Nanobody variants against a DUF433 domain-containing protein

A tryptophan beside two arginines on a helix was the landmark of this site, on a DUF433 domain-containing protein from the Terrabacteria group.

Target sequence: MIARQPGIRRGRPILAGTSVSVNRIVRWHKQGIAPEEIGRRIGHVSIAQIYAALTYYHANREAVEADMAGEDEEADRLEQEWYEAERGQR

Starting nanobody: QWQLVESGGGLVQAGGSLRLSCTASGFDFFINRMGWYRQTAGNEREWVAHIKDNGTTSYADSVKGRFTISRDNAKNTVYLQMNSLKPEDTAVYYCATIELEPGLTVSWGQGTPVTVSS

Modelled complex:
């Protein structure tokens, strides 16, 4: 089951009862990691939940892809800010 | 519980090559991207390269054309192939991972020293 909950992953789709986002499952899927292995790595979600996330992705592909791209852009910005802070110059 | 394990550092003559590896062992979390940084004595840590989970790479100008980052997603391992090494590439090289969940989190390895003799 897929849910949205305010305050968890900024309201992004998650596996119900967890803080694991659909985006996280999809990113591993795109890395070529099999659903069974994804489940083993997370350790607290079922294979049914993994397939539910993949089904949700394929049913909502454009929206999920756009949201993941936004995450990447934010990560690029925060990585640059973090790198500047770690340099010890300021 | 997890840790980042770097390997492949050492002493090499100018013009030579080294291949660094970084593996996230004991993995309990998602890794969105992996990167390499380096620090020379008396200087601040410098970004070298990163690779995103979709395979997209980016490099610092000082290493473009000489260094290549790659990853083996099945093993959570990133590699840095360093060719045409110069004495100014001498540094301690650090692997870093970046997670987007639960929020931006950066984790560092212990570093692997690389010395390029002239």

Nothing was measured in a lab: structures were predicted, and each effect was judged from the computed interface. Residues were numbered sequentially along each chain, not by an antibody scheme.

The tryptophan, target W28, lay in a basic patch with R24, R27 and the loop residue R9. Another helical stretch of the target carried the acids E71, D72, D76 and E79, followed by the aromatic pair W82 and Y83. The starting binder spread its CDR loops over the basic and acidic patches and covered the aromatic pair mostly with framework residues.

In round 1, D53S in CDR2 and E101G in CDR3 lowered predicted affinity relative to the start. Binder D53 had formed a salt bridge with target R27, while binder E101 had paired with target R9 and R24 and hydrogen-bonded to S21. The variant could not be placed reliably. Removing two acids that faced arginines probably weakened the charge match, though neither substitution was isolated here.

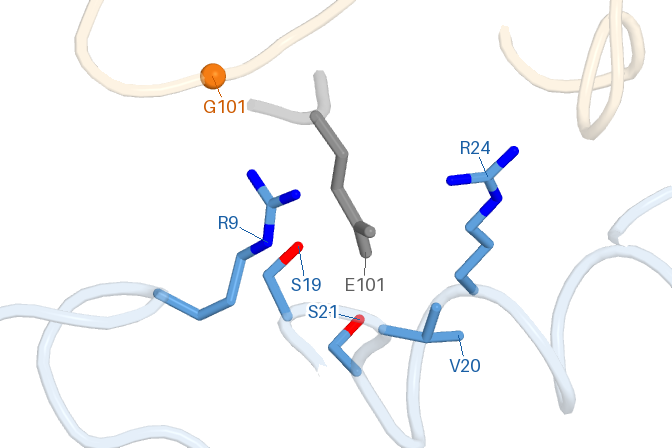
E101G laid onto the earlier pose, with the old side chain gray, the new one orange, and target residues including R9, S21 and R24 blue. Here and below, any dashes link polar atoms that lie close in one sampled model; some don't hold up in repeat predictions, and the text doesn't count them.

Round 2 combined F30V and R33L in CDR1, and predicted affinity fell. Binder F30 had rested against target R24, R27 and W28. Binder R33 had made salt bridges to target D76 and E79 and a hydrogen bond to the D72 backbone. No dependable pose emerged, but valine's shorter reach and leucine's lack of charge were both plausible costs.

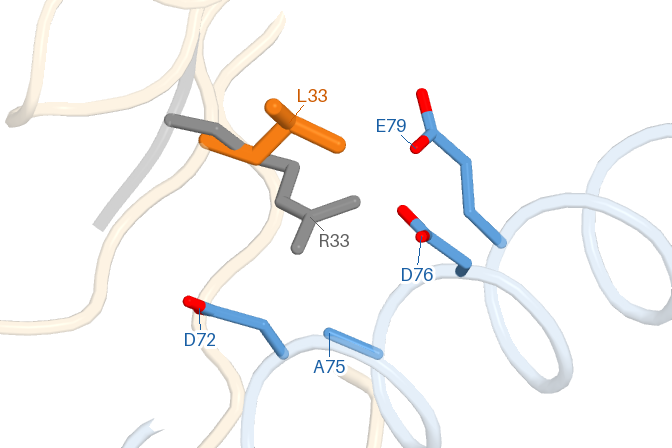
R33L laid onto the earlier pose, beside target D72, A75, D76 and E79.

With F29L and I31L in round 3, predicted affinity also fell. In CDR1, F29 had only grazed target R24 and W28, and binder I31 had no consistent partner. The variant's placement was uncertain, and the old contacts did not explain the loss. A change in loop shape was one possibility.

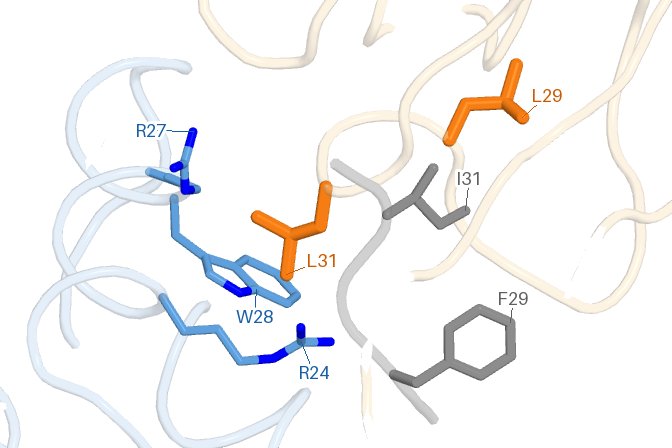
F29L and I31L near target R24, R27 and W28.

Round 4 tested R33Y alone, which reduced predicted affinity and left the binding mode unresolved. Tyrosine can donate a hydrogen bond, but it has no positive charge to pair with target D76 and E79. Losing those salt bridges was the likely cause.

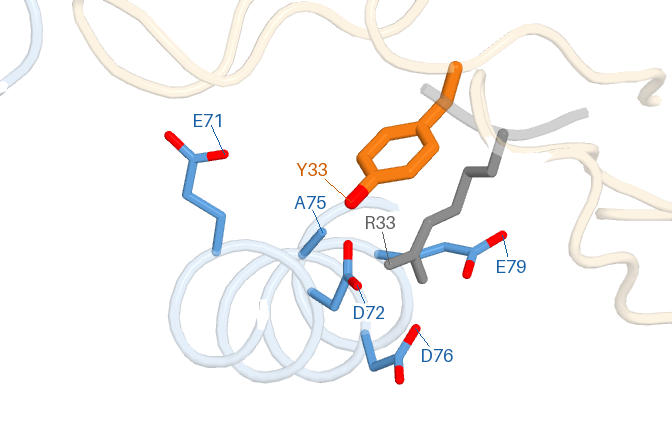
R33Y with target E71, D72, A75, D76 and E79.

Round 5 brought H50F in CDR2 together with V106Q in CDR3, and predicted affinity dropped. Binder H50 had hydrogen-bonded to target E79, and binder V106 had leaned on target W82. Phenylalanine cannot make that bond, and glutamine is a more polar neighbour for an indole ring. Either could have mattered, and there was no trustworthy structure to consult.

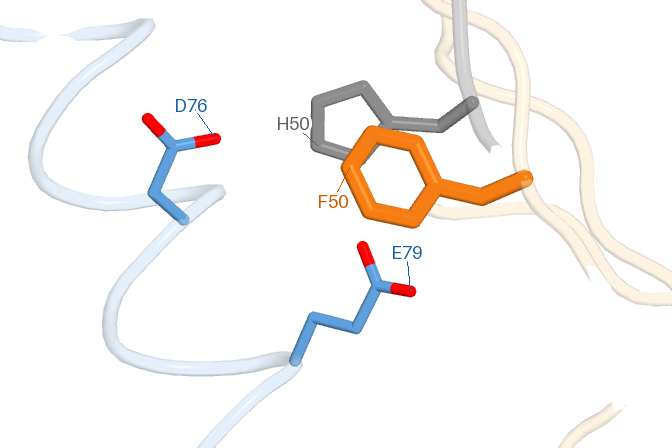
H50F beside target D76 and E79.

L100F, in round 6, left predicted affinity about level. In CDR3, L100 had touched target E71 and A75, and the larger ring kept both while reaching target R27. Binder F30 traded target R27 for Q31, binder I31 gained target R27 and W28, and binder L104 lost target L78. The ring seemed to redistribute packing without a net benefit, so the start remained the best design so far.

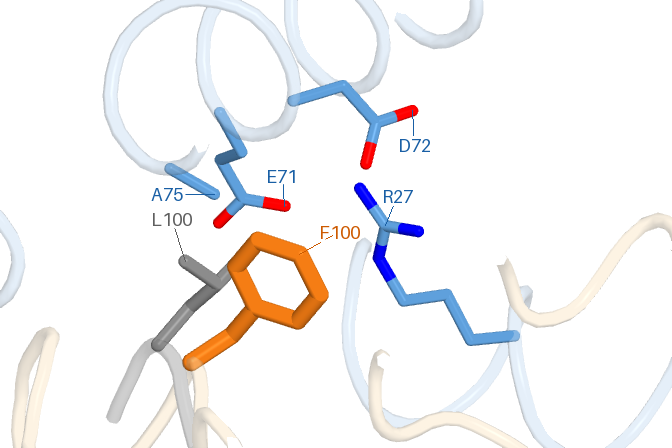
L100F among target R27, E71, D72 and A75.

In round 7, R33T sent predicted affinity down, with no clear pose. Threonine is short and neutral, so it presumably could not replace arginine's links to target D72, D76 and E79. A small polar side chain had now fallen short here, as had a large aromatic one.

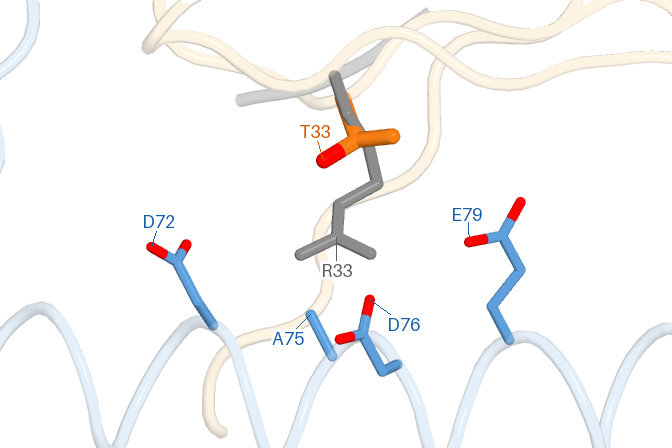
R33T laid onto the earlier pose, facing target D72, A75, D76 and E79.

Round 8 introduced S58K in CDR2, and predicted affinity rose. Neither serine nor lysine made a lasting contact with the target, so direct contacts did not explain the gain. Elsewhere, binder D28 settled against target W28 and binder I31 against target R24 and R27, while binder F30 and L104 lost target R27 and L78, respectively. The effect may have been indirect, through loop position or overall charge. S58K was carried forward.

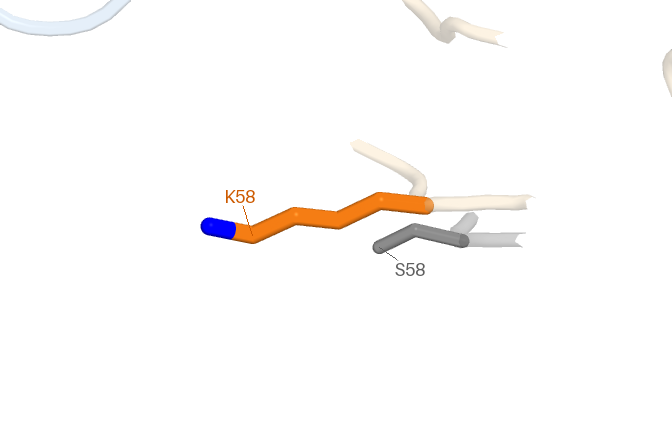
S58K, with no target residue close enough to be drawn.

Round 9 applied E101G alone to this new design, and predicted affinity held roughly steady. Binder E101 had bridged to target R9, hydrogen-bonded to S21 and lain against R24. Glycine kept only faint contacts, but neighbouring binder P102 moved against target R9 and R10, perhaps compensating. This pointed to D53S as the costlier part of round 1, although the backgrounds differed. The substitution was not kept.

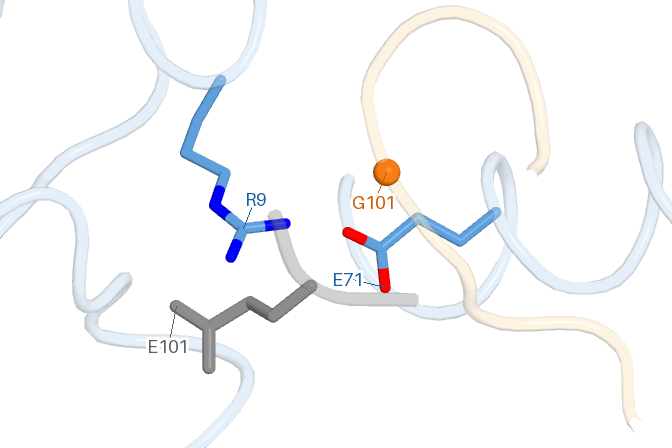
E101G near target R9 and E71, with the old binder laid onto the new pose.

I31Q followed in round 10, and predicted affinity fell. In the best design so far, binder I31 nestled against target R24, R27 and W28. The variant had no reliable placement. The indole ring and the hydrocarbon stems of the arginines probably suited isoleucine better than a polar amide.

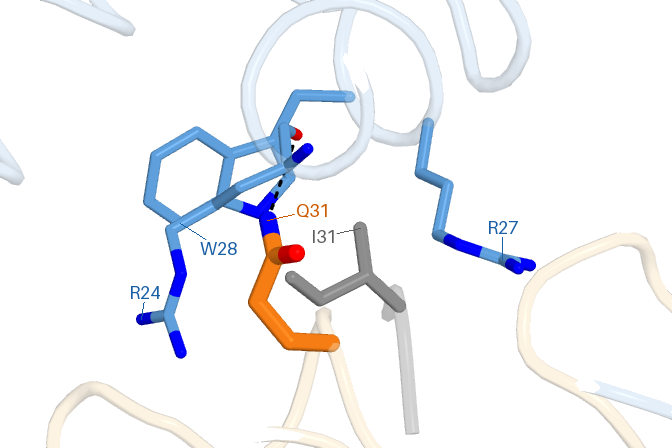
I31Q beside target R24, R27 and W28.

Round 11 tried I31F, and predicted affinity declined here too. The ring still met target R24 and W28 but lost R27, while binder L104 shifted from target A75 to L78. Hydrophobicity alone was apparently insufficient, and isoleucine's compact, branched shape may have fitted better. That would also agree with round 3, where leucine arrived alongside another substitution.

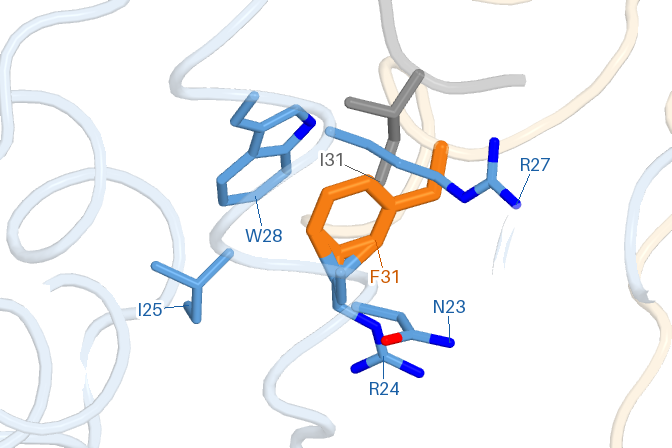
I31F with target N23, R24, I25, R27 and W28.

Pairing I31F with D53Q in round 12 lowered predicted affinity and gave no settled pose. Binder D53 had held a salt bridge to target R27 and a backbone hydrogen bond to target Q31, while sitting near the like charge of target D72. Glutamine would remove both the repulsion and the bridge. Since I31F was already unfavourable alone, the share due to D53Q was unclear.

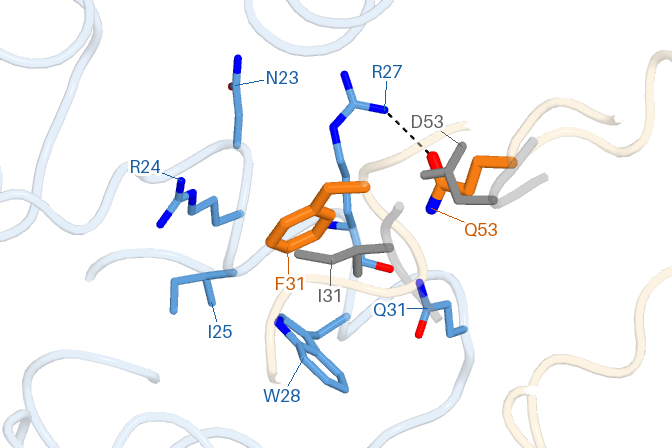
I31F and D53Q near target R24, R27, W28 and Q31.

Round 13 made two CDR1 substitutions, D28S and R33S, and predicted affinity fell sharply. Binder D28 had paired with target R24 and touched W28, while binder R33 had bridged target D76 and E79. The complex could not be modelled with confidence. Two short, neutral serines probably cut ionic links to the basic and acidic patches at once.

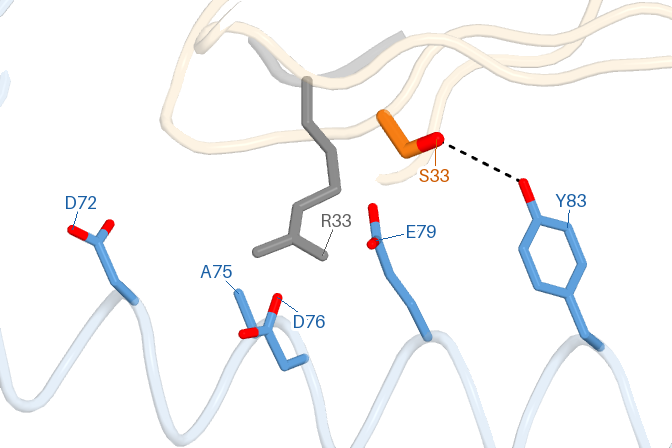
R33S with target D72, A75, D76, E79 and Y83.

H50F and D53S, combined in round 14, produced a large fall in predicted affinity. Binder H50 had hydrogen-bonded to target E79 and binder D53 had paired with target R27, interactions the new side chains could not reproduce. With the pose undetermined, the inference was that CDR2 had lost polar anchors on both patches.

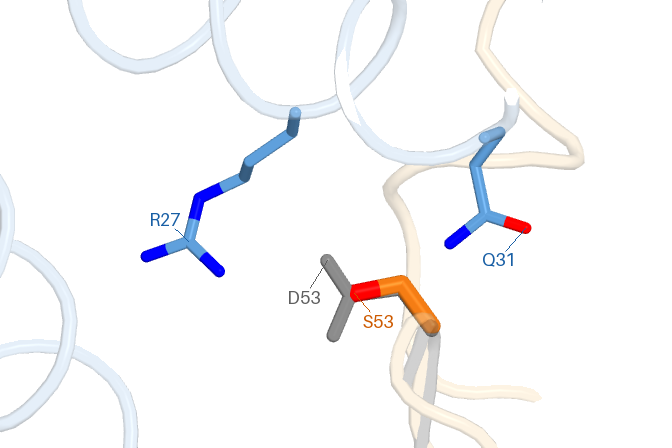
D53S beside target R27 and Q31.

In round 15, D28Y and R33N drove predicted affinity steeply down, again without a credible pose. Tyrosine gave up the charge that had faced target R24, and asparagine the charge that had faced target D76 and E79. The earlier single substitutions at binder R33 made R33N the stronger suspect.

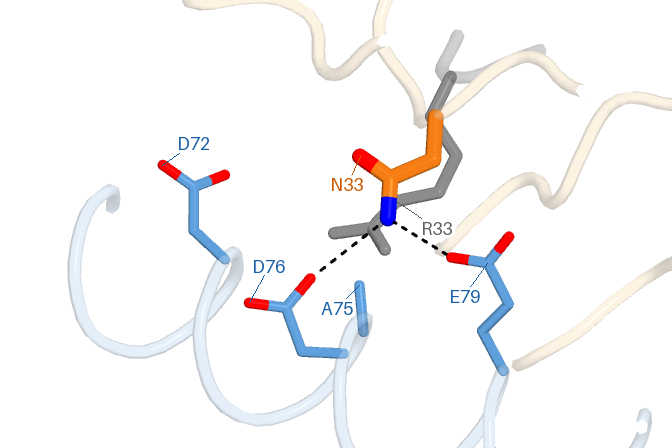
R33N facing target D72, A75, D76 and E79.

Round 16 joined F30Q in CDR1 with P102D in CDR3, and predicted affinity rose sharply. Binder F30 had lain against target W28, Q31 and I33. Glutamine kept the first two contacts and added hydrogen bonds to target Q31 and R41. Binder P102 had only brushed target R9, whereas aspartate formed a salt bridge with it. Binder D53 also moved clear of target D72, while binder I31 lost target R24 and binder L104 lost target A75. Both new side chains supplied polar partners for the basic side of the site, which plausibly explained the gain, but the credit could not be divided. Both were carried forward.

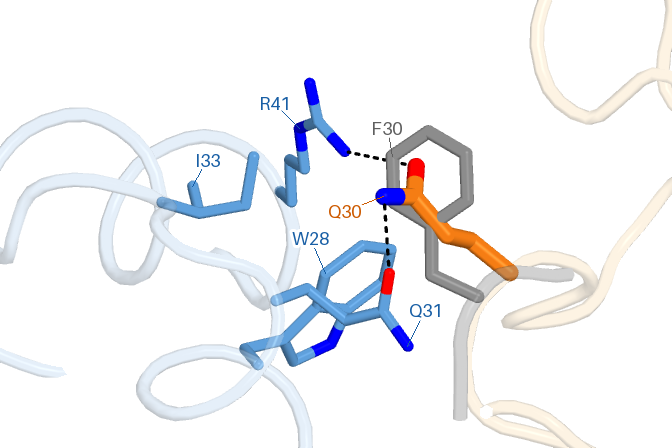
F30Q among target W28, Q31, I33 and R41.

With D53Y in CDR2 and I98R in CDR3, round 17 saw predicted affinity fall. Tyrosine kept the backbone hydrogen bond to target Q31 but lost the salt bridge to target R27, which paired with binder E101 instead. Binder I98 had contacted target A75, L78 and E79, and arginine kept only the first two, forming no salt bridge despite the nearby acids. Binder framework residue E44 also came close to the like charge of target E86. Any of these changes could have contributed.

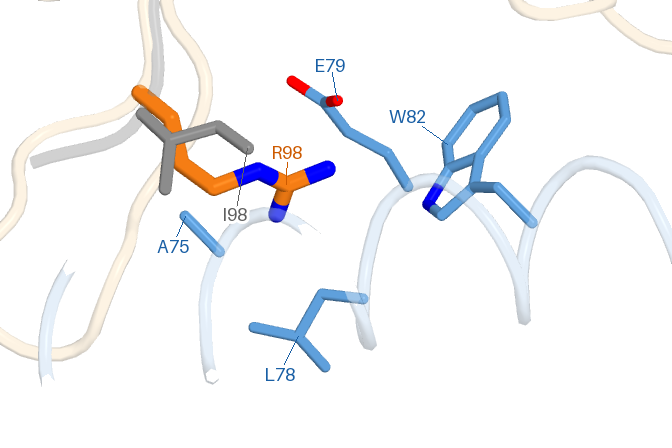
I98R with target A75, L78, E79 and W82.

Round 18 reversed a charge with R33E, and predicted affinity plunged. In the best design so far, binder R33 formed salt bridges with target D72, D76 and E79. No convincing pose was found for the variant, whose glutamate would most likely be repelled by that cluster.

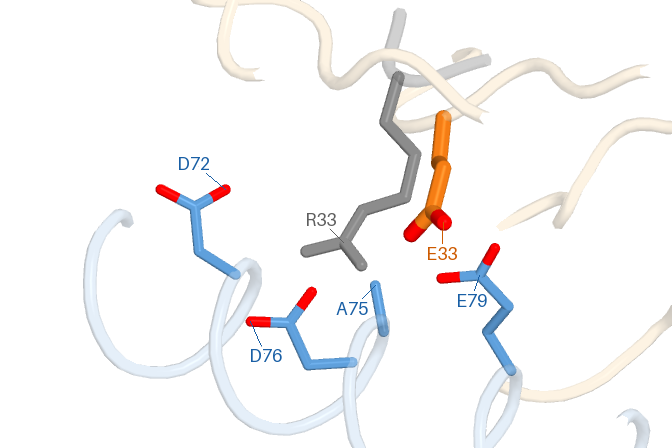
R33E opposite target D72, A75, D76 and E79.

In round 19, D28Y in CDR1 and L104R in CDR3 raised predicted affinity. Tyrosine exchanged the salt bridge to target R24 for packing against R24, and stayed on W28. Neighbouring binder F27 gained contacts with target W28, R41 and I42. Binder L104 had touched target E74, whereas arginine only skimmed L78. Binder R33 lost its bridge to target D72, binder D102 its bridge to target R9, and binder L100 its contact with target E71. Broader aromatic packing may have outweighed these losses, though added positive charge near the acidic helix could also have helped. The result strengthened the suspicion against R33N in round 15, and both substitutions were kept.

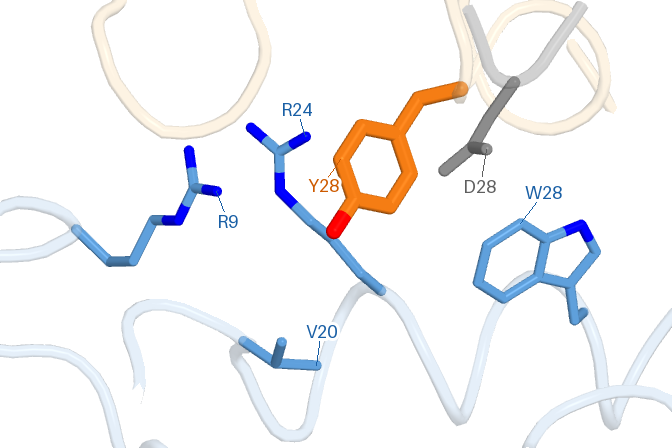
D28Y near target R9, V20, R24 and W28.

The round 19 design was the best overall, carrying D28Y, F30Q, S58K, P102D and L104R. Its predicted affinity was far above that of the start, and its interface was modelled with confidence.

Final nanobody: QWQLVESGGGLVQAGGSLRLSCTASGFYFQINRMGWYRQTAGNEREWVAHIKDNGTTKYADSVKGRFTISRDNAKNTVYLQMNSLKPEDTAVYYCATIELEDGRTVSWGQGTPVTVSS

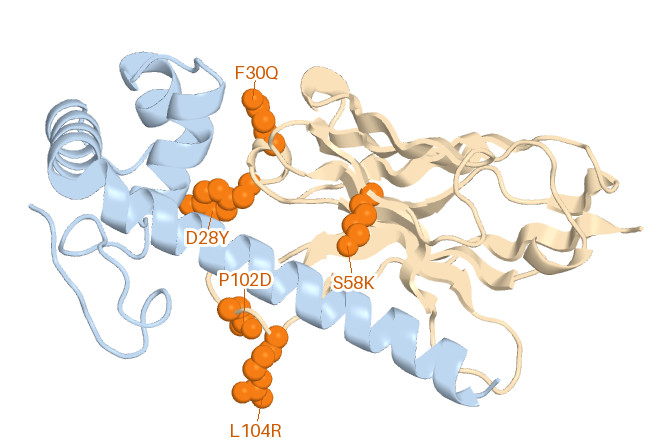
The whole final complex, with the target pale blue, the binder pale orange and the side chains that differ from the start as orange spheres.

The predictions most consistently favoured arginine at binder position 33, facing target D72, D76 and E79. Every variant that replaced it lost predicted affinity. Along the same helix, they favoured keeping binder H50 as a hydrogen-bond partner for target E79, with nonpolar binder I98 and V106 nearby, although these were changed only in pairs. Binder framework residues Y37, W47 and W108 covered target W82 and Y83 but were never varied.

Around target W28, the preferred binder had isoleucine at 31, a hydrogen-bonding glutamine at 30, aromatic rings at 27 and 28, and aspartate at 53 for target R27. Of these, only position 31 was tested alone. Lysine at binder position 58 helped without a steady contact, while positions 100 and 101 tolerated phenylalanine and glycine, respectively. Binder D102 and R104 arrived in favourable pairs but held no firm contact in the final model. The changes to avoid, by these predictions, were a neutral or acidic residue at 33, a polar or bulky one at 31, and the joint loss of the polar anchors at 50 and 53.